Interviewer: How does a small helical protein grip a site where aromatic and aliphatic side chains lie among acidic loops? The target is an SRPBCC family protein from Kocuria, possibly just one domain of it.

Target sequence: MSPNPTGRRHTHEGDAFLVVARAFNAPIEDVWASVTDPERTARWFGPWSGDPASGRIAVTMLVEEGAPSMEARVLECVPPRRLVLETGDGADAWHLELDLIQCELSQVTVELSHRLDDPELAGQAGPGWEFYLDRLVAAESGGDPSAVEFEAYYPSQAGYYRALFTA

Starting minibinder, 66 residues: RRRDWYLMLKIFQLEREIEKLRERLEELDDDDDGDNDEEEREEIEERIEKAKKKLKRYKEEFRKSR

Backbone model:
């Protein structure tokens, strides 16, 4: 059974972003720890290491075959609400933004934004972020992130994401 | 179950970038604008070569991880 896609396109200052979001019933500081503490990110995405003072980190992508290293620069970090990363450089760079938005006293939305404007890239990137954010939801709810299966999202959601960026 | 999303997306992104840069070169070849086109052409060719080197490395990593 394929989950319904939730992502949207957002345009800011001429740049297009793919945005995927999830809501949590928890204090913002707890949700911030789940997306920034390496022992917590290990549960849904991968642990990271590096020198916080230098602004350079490496995420070991444990869910991915071969556990590749995602090297990133921290461009902005405003606890407990905003993290901006850039992975790679030049033609293979990813610009990623993570925003925590407090909607109610006890509800926080995590928004992940990936800057891109290519429908075919969106068709692959969107389902992957849906998959990883549902792993985060499982980790935060006391569930099992490993029960979230990538094939439930891709290729079934690819058409939705391509259509977001085709016009 | 094993996942290849990250490396495959990186590879696909580089392939798409190379394709776009080659299309731009074709546009420059059709527009006979002398010196301005030559400098832009050299910049695009350098970007293509950098992207090809990265693509080769990612593809080797992808094959070794399988």

Designer: It has to cover nonpolar surface while giving nearby polar groups partners. Here the binder's first helix lies along the site, and its second helix reaches the loops. Every structure and every effect on binding comes from computation, not experiment. Each variant is compared with the baseline, the best design so far, and its substitutions carry forward only if it does better.

Interviewer: What happens with W to Y at position 5 and L to R at position 9, both in the binder's first helix?

Designer: Predicted binding is sharply reduced, and no reliable complex emerges. In the baseline, W5 nestles among target W94, A125, G128, W129, Y132 and F150, while L9 meets target W94, L121 and A125. A smaller ring and a charge on nonpolar surface could each be responsible.

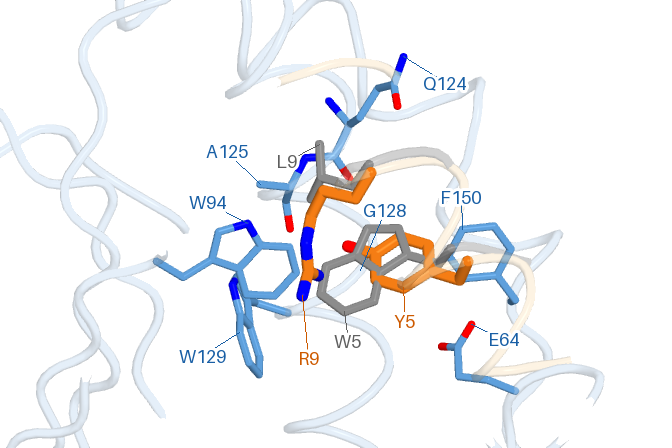
W to Y at position 5 and L to R at position 9, overlaid on the baseline pose near target W94 and W129, with old side chains gray, new ones orange and target residues blue. Each close-up shows one of several predicted models, with close polar atoms joined by dashes; the text counts only contacts that most of the models share.

Interviewer: And R to N at position 2, in the opening loop, with K to L at position 20?

Designer: Predicted binding is essentially unchanged. N2 gains a hydrogen bond to target E65, while L20 gives up the salt bridge to target D118. Either both matter little or they cancel.

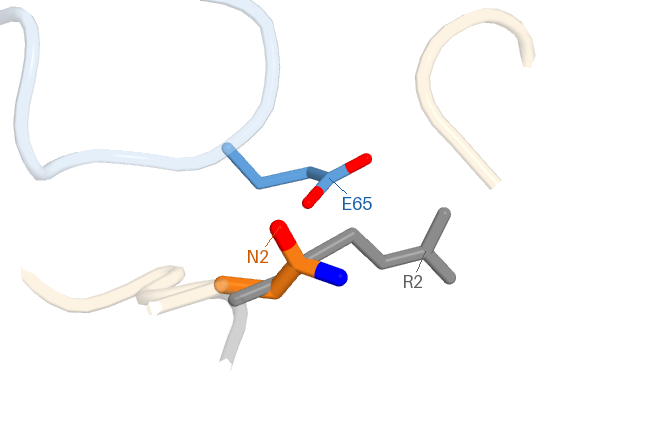
R to N at position 2, beside target E65.

Interviewer: In the second helix, what about K to Y at position 54, Y to K at position 58 and E to Q at position 61?

Designer: Predicted affinity holds steady. Position 54 trades salt bridges with target D89 and D92 for a hydrogen bond and packing with D89, and K58 takes over the pairing with D92. That acidic loop seems to accept either arrangement. Binder Q61 makes no lasting contact.

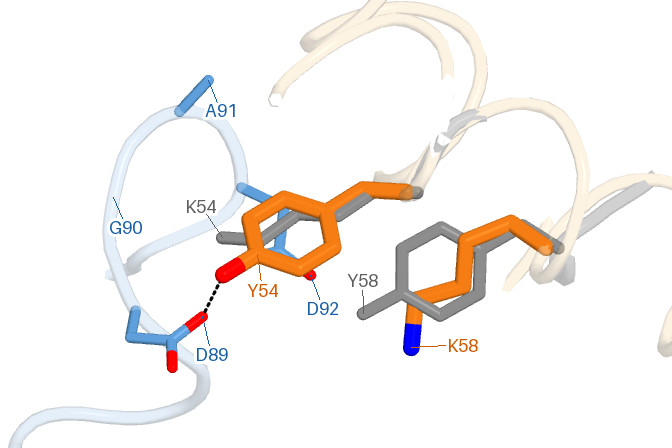
K to Y at position 54 and Y to K at position 58, beside target D89 and D92.

Interviewer: Take D to E at position 4, Y to R at position 6 and L to Y at position 7.

Designer: Predicted affinity falls. Binder positions 4 and 7 only graze the target. R6 still reaches target M61, M70 and W94, but that nonpolar patch probably suits a ring better than a charge. Binder R3 also loses its backbone hydrogen bond to target E65, and the three substitutions can't be separated.

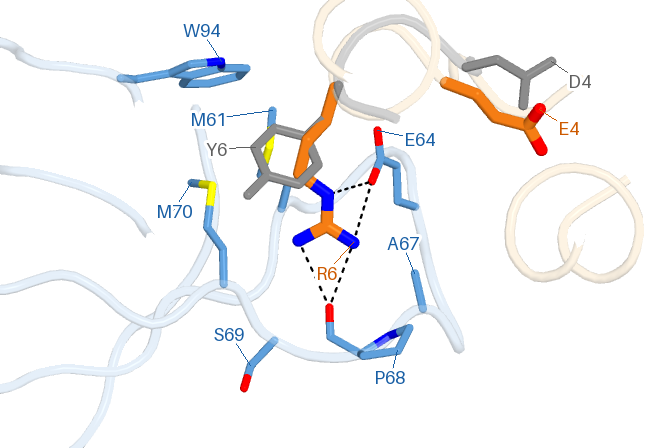
Y to R at position 6 and D to E at position 4, near target M61, E64, M70 and W94.

Interviewer: What about Y to A at position 6, Q to D at position 13 and K to Y at position 54?

Designer: Predicted affinity falls steeply, leaving no dependable pose. Alanine removes the ring that covers target M61, P68 and M70. Baseline Q13 hydrogen-bonds to target W94 and the backbone of A91 and A93; aspartate is shorter and brings negative charge toward an acidic loop. Y54 is tolerated in an earlier variant, so I suspect the other two.

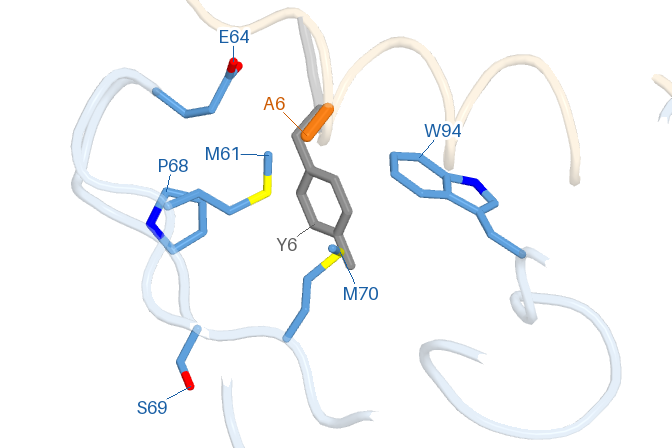
Y to A at position 6, beside target M61, P68, M70 and W94.

Interviewer: How do F to L at position 12 and Y to I at position 58 fare?

Designer: Predicted binding is improved, and this becomes the baseline. L12 keeps contact with target L121 and Q124, I58 loses the tyrosine's hydrogen bond to target D92, and binder L7 now rests against target P68. Smaller side chains may let the helix settle better, but the contacts don't clearly explain the gain or assign it to either substitution.

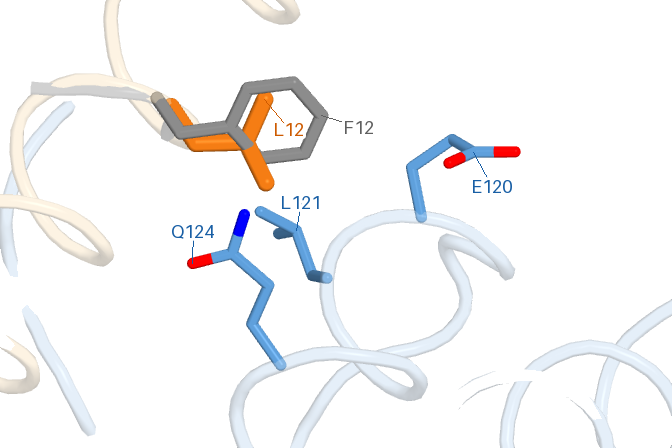
F to L at position 12, beside target E120, L121 and Q124.

Interviewer: What follows from R to K at position 1, D to P at position 35 and S to V at position 65?

Designer: Predicted binding stays about level. K1 touches target E151, V65 lies more fully against target E65 and G66, and P35 sits in a loop off the interface. These peripheral contacts apparently add little.

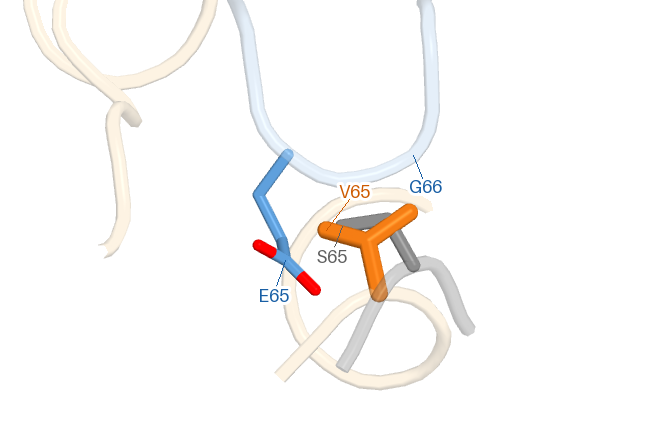
S to V at position 65, beside target E65 and G66.

Interviewer: Consider R to P at position 3, R to E at position 16 and S to V at position 65.

Designer: There is no real change in predicted affinity. P3 preserves the arginine's packing against target V63, F131 and F150, and the backbone hydrogen bond to target E65. E16 puts like charge beside target D118, and binder K20 loses its salt bridge there. That cost may be small, or offset by the other substitutions.

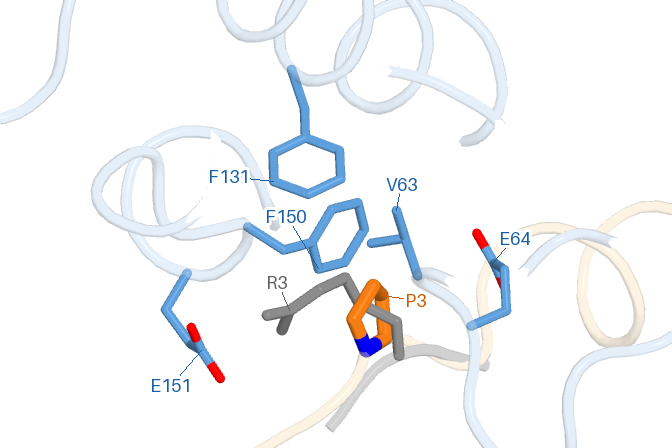
R to P at position 3, near target V63, F131 and F150.

Interviewer: And W to Y at position 5, K to H at position 10 and L to E at position 12?

Designer: Predicted binding is greatly reduced, with no convincing placement of the binder. Tyrosine lacks the indole that hydrogen-bonds to the backbone of target Q124, histidine probably forfeits the salt bridge to target D92, and glutamate brings charge against target L121. Both variants with Y5 do badly, though neither isolates it.

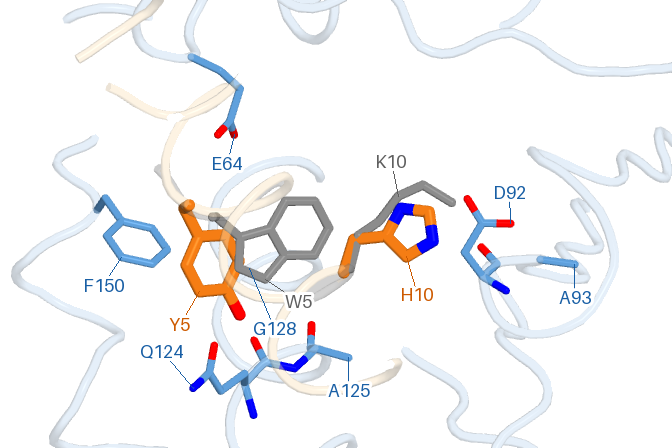
W to Y at position 5 and K to H at position 10, overlaid on the baseline pose near target D92, Q124 and F150.

Interviewer: What of Y to Q at position 6, Q to L at position 13 and K to H at position 54?

Designer: A large fall in predicted affinity, again without a trustworthy pose. Glutamine offers no ring to the target's methionine patch, leucine cannot make the side-chain hydrogen bonds of binder Q13, and histidine is a weak partner for target D89 and D92. Any of these could contribute.

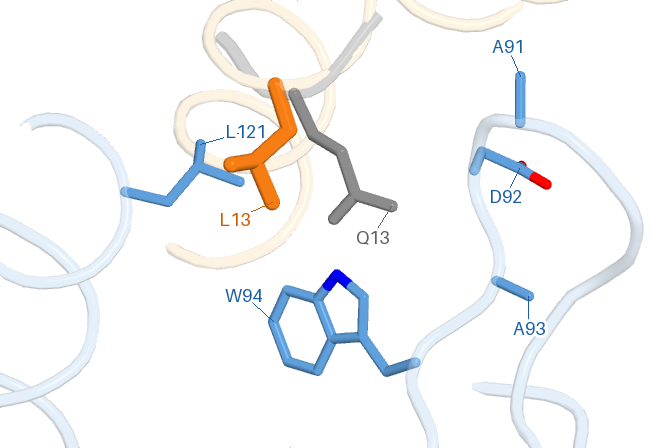
Q to L at position 13, overlaid on the baseline pose near target A91, A93 and W94.

Interviewer: Suppose we combine R to P at position 3, D to T at position 4 and S to V at position 65.

Designer: Predicted affinity rises, so all three join the baseline. P3 keeps the loop's contacts, V65 lies against target E65 and G66, and binder R2 now meets target E64. T4 only brushes target E64 and E65, but removing an acid there may ease repulsion. P3 and V65 bring no gain alongside E16, so either T4 helps or E16 masks their benefit.

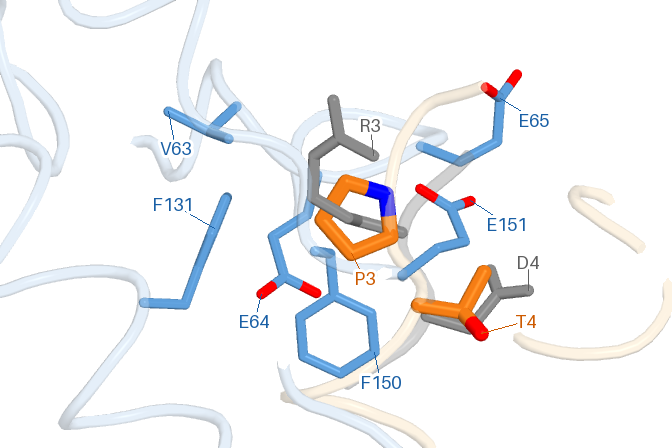
R to P at position 3 and D to T at position 4, near target V63, E64, E65 and F150.

Interviewer: How about R to G at position 2, K to T at position 10 and I to F at position 58?

Designer: Predicted binding is effectively unchanged. G2 makes a backbone hydrogen bond to target E65. T10 loses the lysine's salt bridge and hydrogen bond with target D92, while F58 leans against that residue. The lysine therefore looks replaceable, at least in this company.

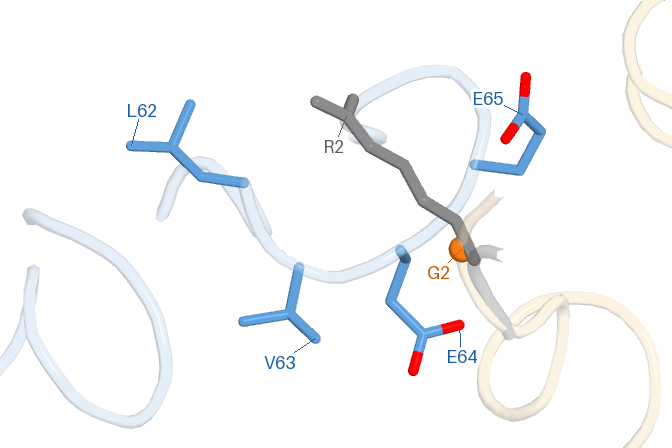
R to G at position 2, beside target E64 and E65.

Interviewer: And R to G at position 2 with W to F at position 5 and Y to F at position 6?

Designer: Predicted binding is heavily reduced. F5 loses the hydrogen bond to the backbone of target Q124, along with packing against target W94, A125 and W129. F6 shifts from target P68 and M70 toward F45, W129 and Y132, as though filling the vacated space. G2 bonds to target E65 as it does in the previous variant, so the rings are likelier causes.

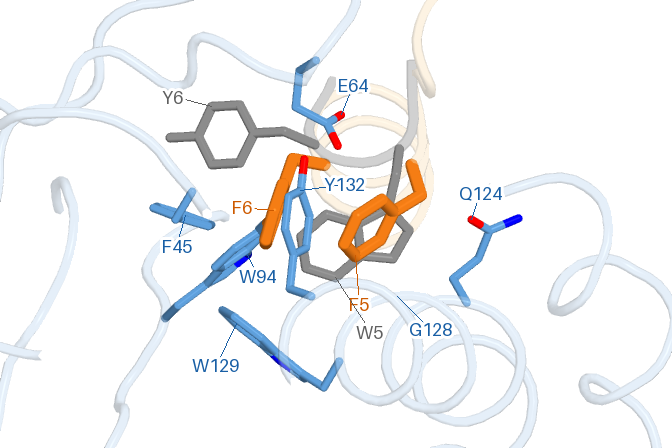
W to F at position 5 and Y to F at position 6, near target F45, W94, W129 and Y132.

Interviewer: What comes of Y to W at position 6, K to M at position 10 and I to R at position 58?

Designer: Predicted affinity hardly moves. W6 covers the same target M61, P68, M70 and W94, suggesting room for a larger aromatic. M10 keeps the packing against target D92 and W94, and R58 supplies the salt bridge to D92 that position 10 gives up.

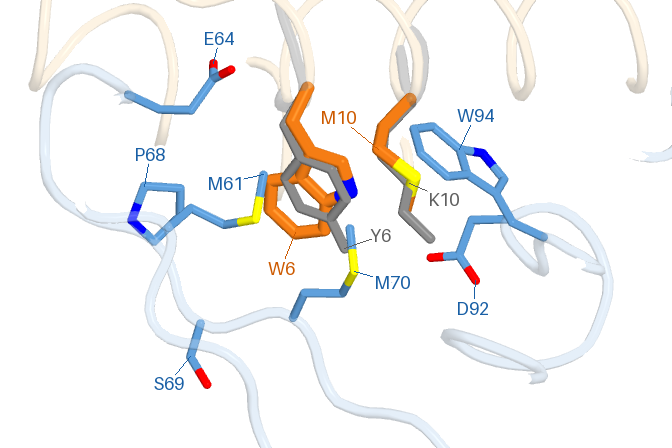
Y to W at position 6 and K to M at position 10, near target M61, M70, D92 and W94.

Interviewer: Now Q to E at position 13 and R to H at position 16?

Designer: Predicted binding is reduced. E13 still hydrogen-bonds to target W94 but loses the bonds to the backbone of target A91 and A93, plausibly because it has no amide hydrogens to donate. H16 holds target D118 by a hydrogen bond rather than a salt bridge, and binder K20 lets go of it. Both substitutions also make the binder less positive beside acidic loops.

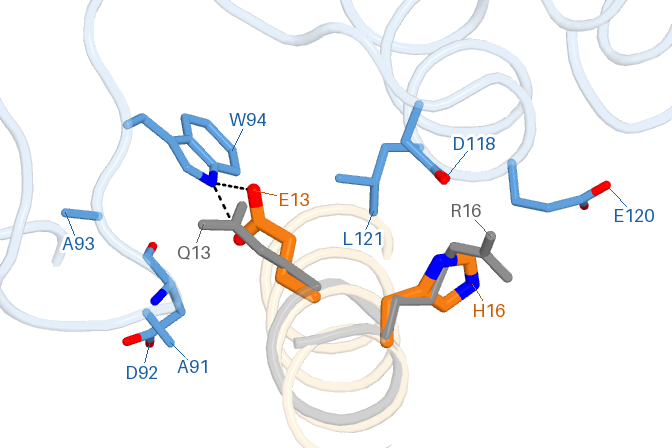
Q to E at position 13 and R to H at position 16, near target A91, A93, W94 and D118.

Interviewer: What do W to F at position 5 and Y to F at position 6 do by themselves?

Designer: Predicted affinity falls, though less than with G2 included. Both rings keep most of their baseline neighbours, but F5 again cannot hydrogen-bond to the backbone of target Q124. That points toward the lost indole, although the missing hydroxyl at binder position 6 may contribute.

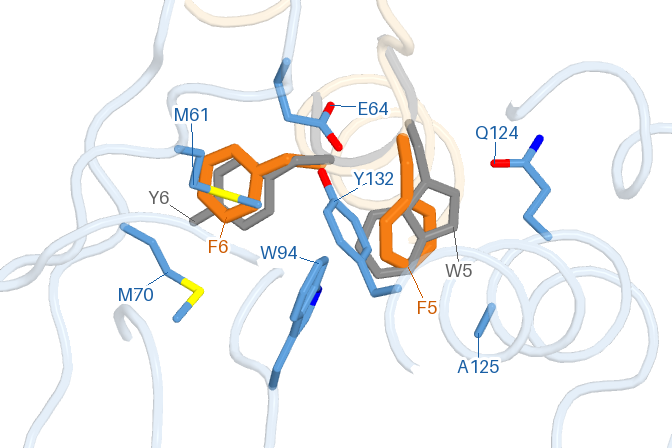
W to F at position 5 and Y to F at position 6, near target M70, W94, Q124 and Y132.

Interviewer: And M to L at position 8 with V to L at position 65?

Designer: These leave predicted binding much as it is. Binder position 8 skims target Q124 either way, and L65 keeps target E65 while losing G66. Both lie at the margin, where exact shape seems unimportant.

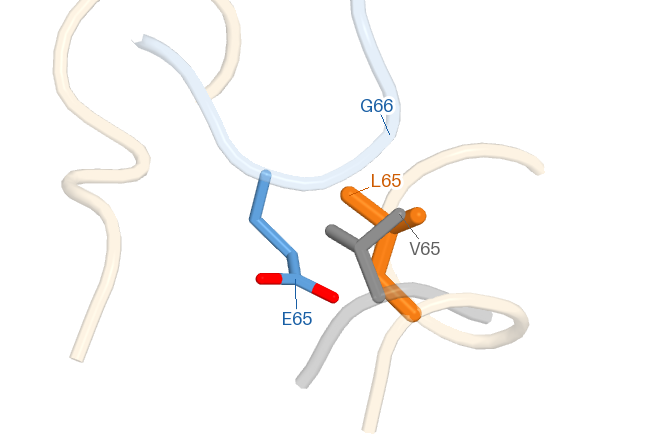
V to L at position 65, beside target E65 and G66.

Interviewer: What about K to T at position 10, Q to N at position 13 and K to Q at position 59?

Designer: Predicted binding is reduced. The shorter N13 bonds to the backbone of target D92 and A93 but no longer reaches target A91, W94 or L121. T10 again loses its hold on target D92, which an earlier variant tolerates, and position 59 is off the interface. I infer that length matters at binder position 13.

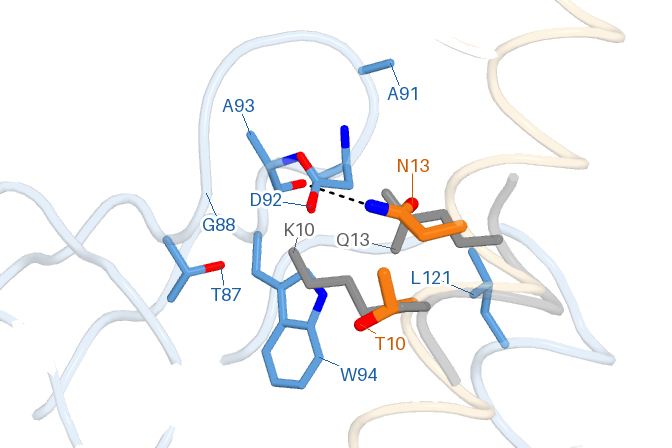
Q to N at position 13 and K to T at position 10, near target A91, D92, W94 and L121.

Interviewer: And L to M at position 12, Q to R at position 13 and R to S at position 16?

Designer: Predicted affinity falls. M12 keeps the leucine's neighbours. R13 retains the bonds to the backbone of target A91 and A93 but loses the one to target W94, perhaps because arginine cannot accept a hydrogen bond as glutamine does. S16 also exchanges the salt bridge to target D118 for a hydrogen bond, so the cost may be shared.

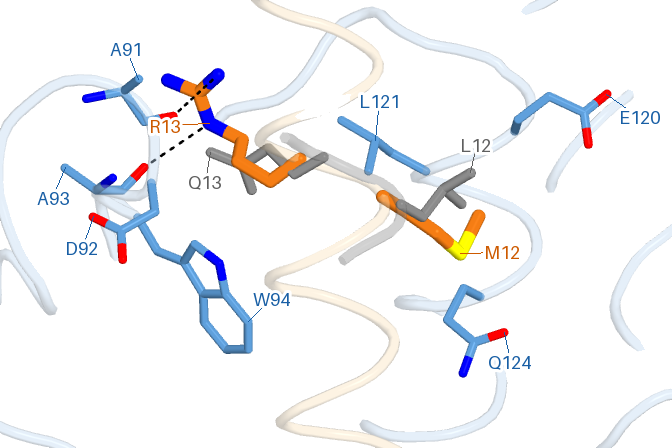
Q to R at position 13 and L to M at position 12, near target A91, A93, W94 and L121.

Interviewer: Which design comes out best overall?

Designer: The one that adds P3, T4, L12, I58 and V65 to the starting binder. Its modelled interface is confident, and its predicted binding is improved over the start.

Final sequence: RRPTWYLMLKILQLEREIEKLRERLEELDDDDDGDNDEEEREEIEERIEKAKKKLKRIKEEFRKVR

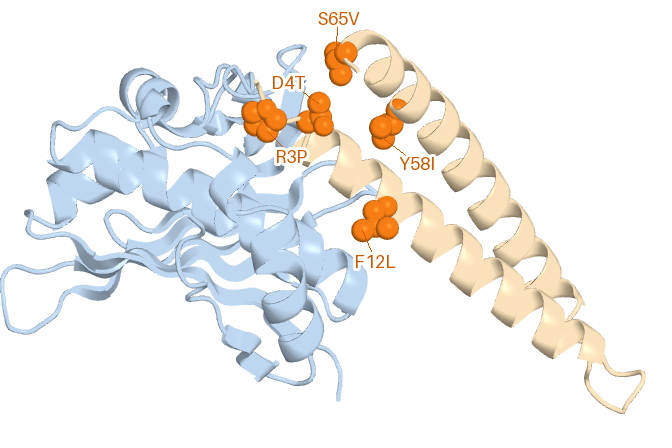
The whole final complex, with the target pale blue, the binder pale orange and side chains that differ from the start as orange spheres.

Interviewer: So what does this target want from a binder?

Designer: The predictions favor a core at binder positions 5, 6, 9 and 13, though every inference comes from combined substitutions. Position 5 suits tryptophan, which fills the aromatic pocket and bonds to the backbone of target Q124. Position 6 suits tyrosine or tryptophan over the methionine patch, and position 9 a nonpolar residue such as leucine against target W94 and L121. Position 13 suits glutamine, with the reach to meet both the target's loop backbone and W94, as donor and acceptor.

Around that core, they favor binder L12 together with I58, and P3 together with T4 and V65. Positive residues near target D89, D92 and D118 fit the chemistry, but individual salt bridges appear negotiable. They argue against smaller rings at binder position 5, non-aromatic residues at 6, charge against the nonpolar surface at 9 or 12, and replacing the glutamine at 13.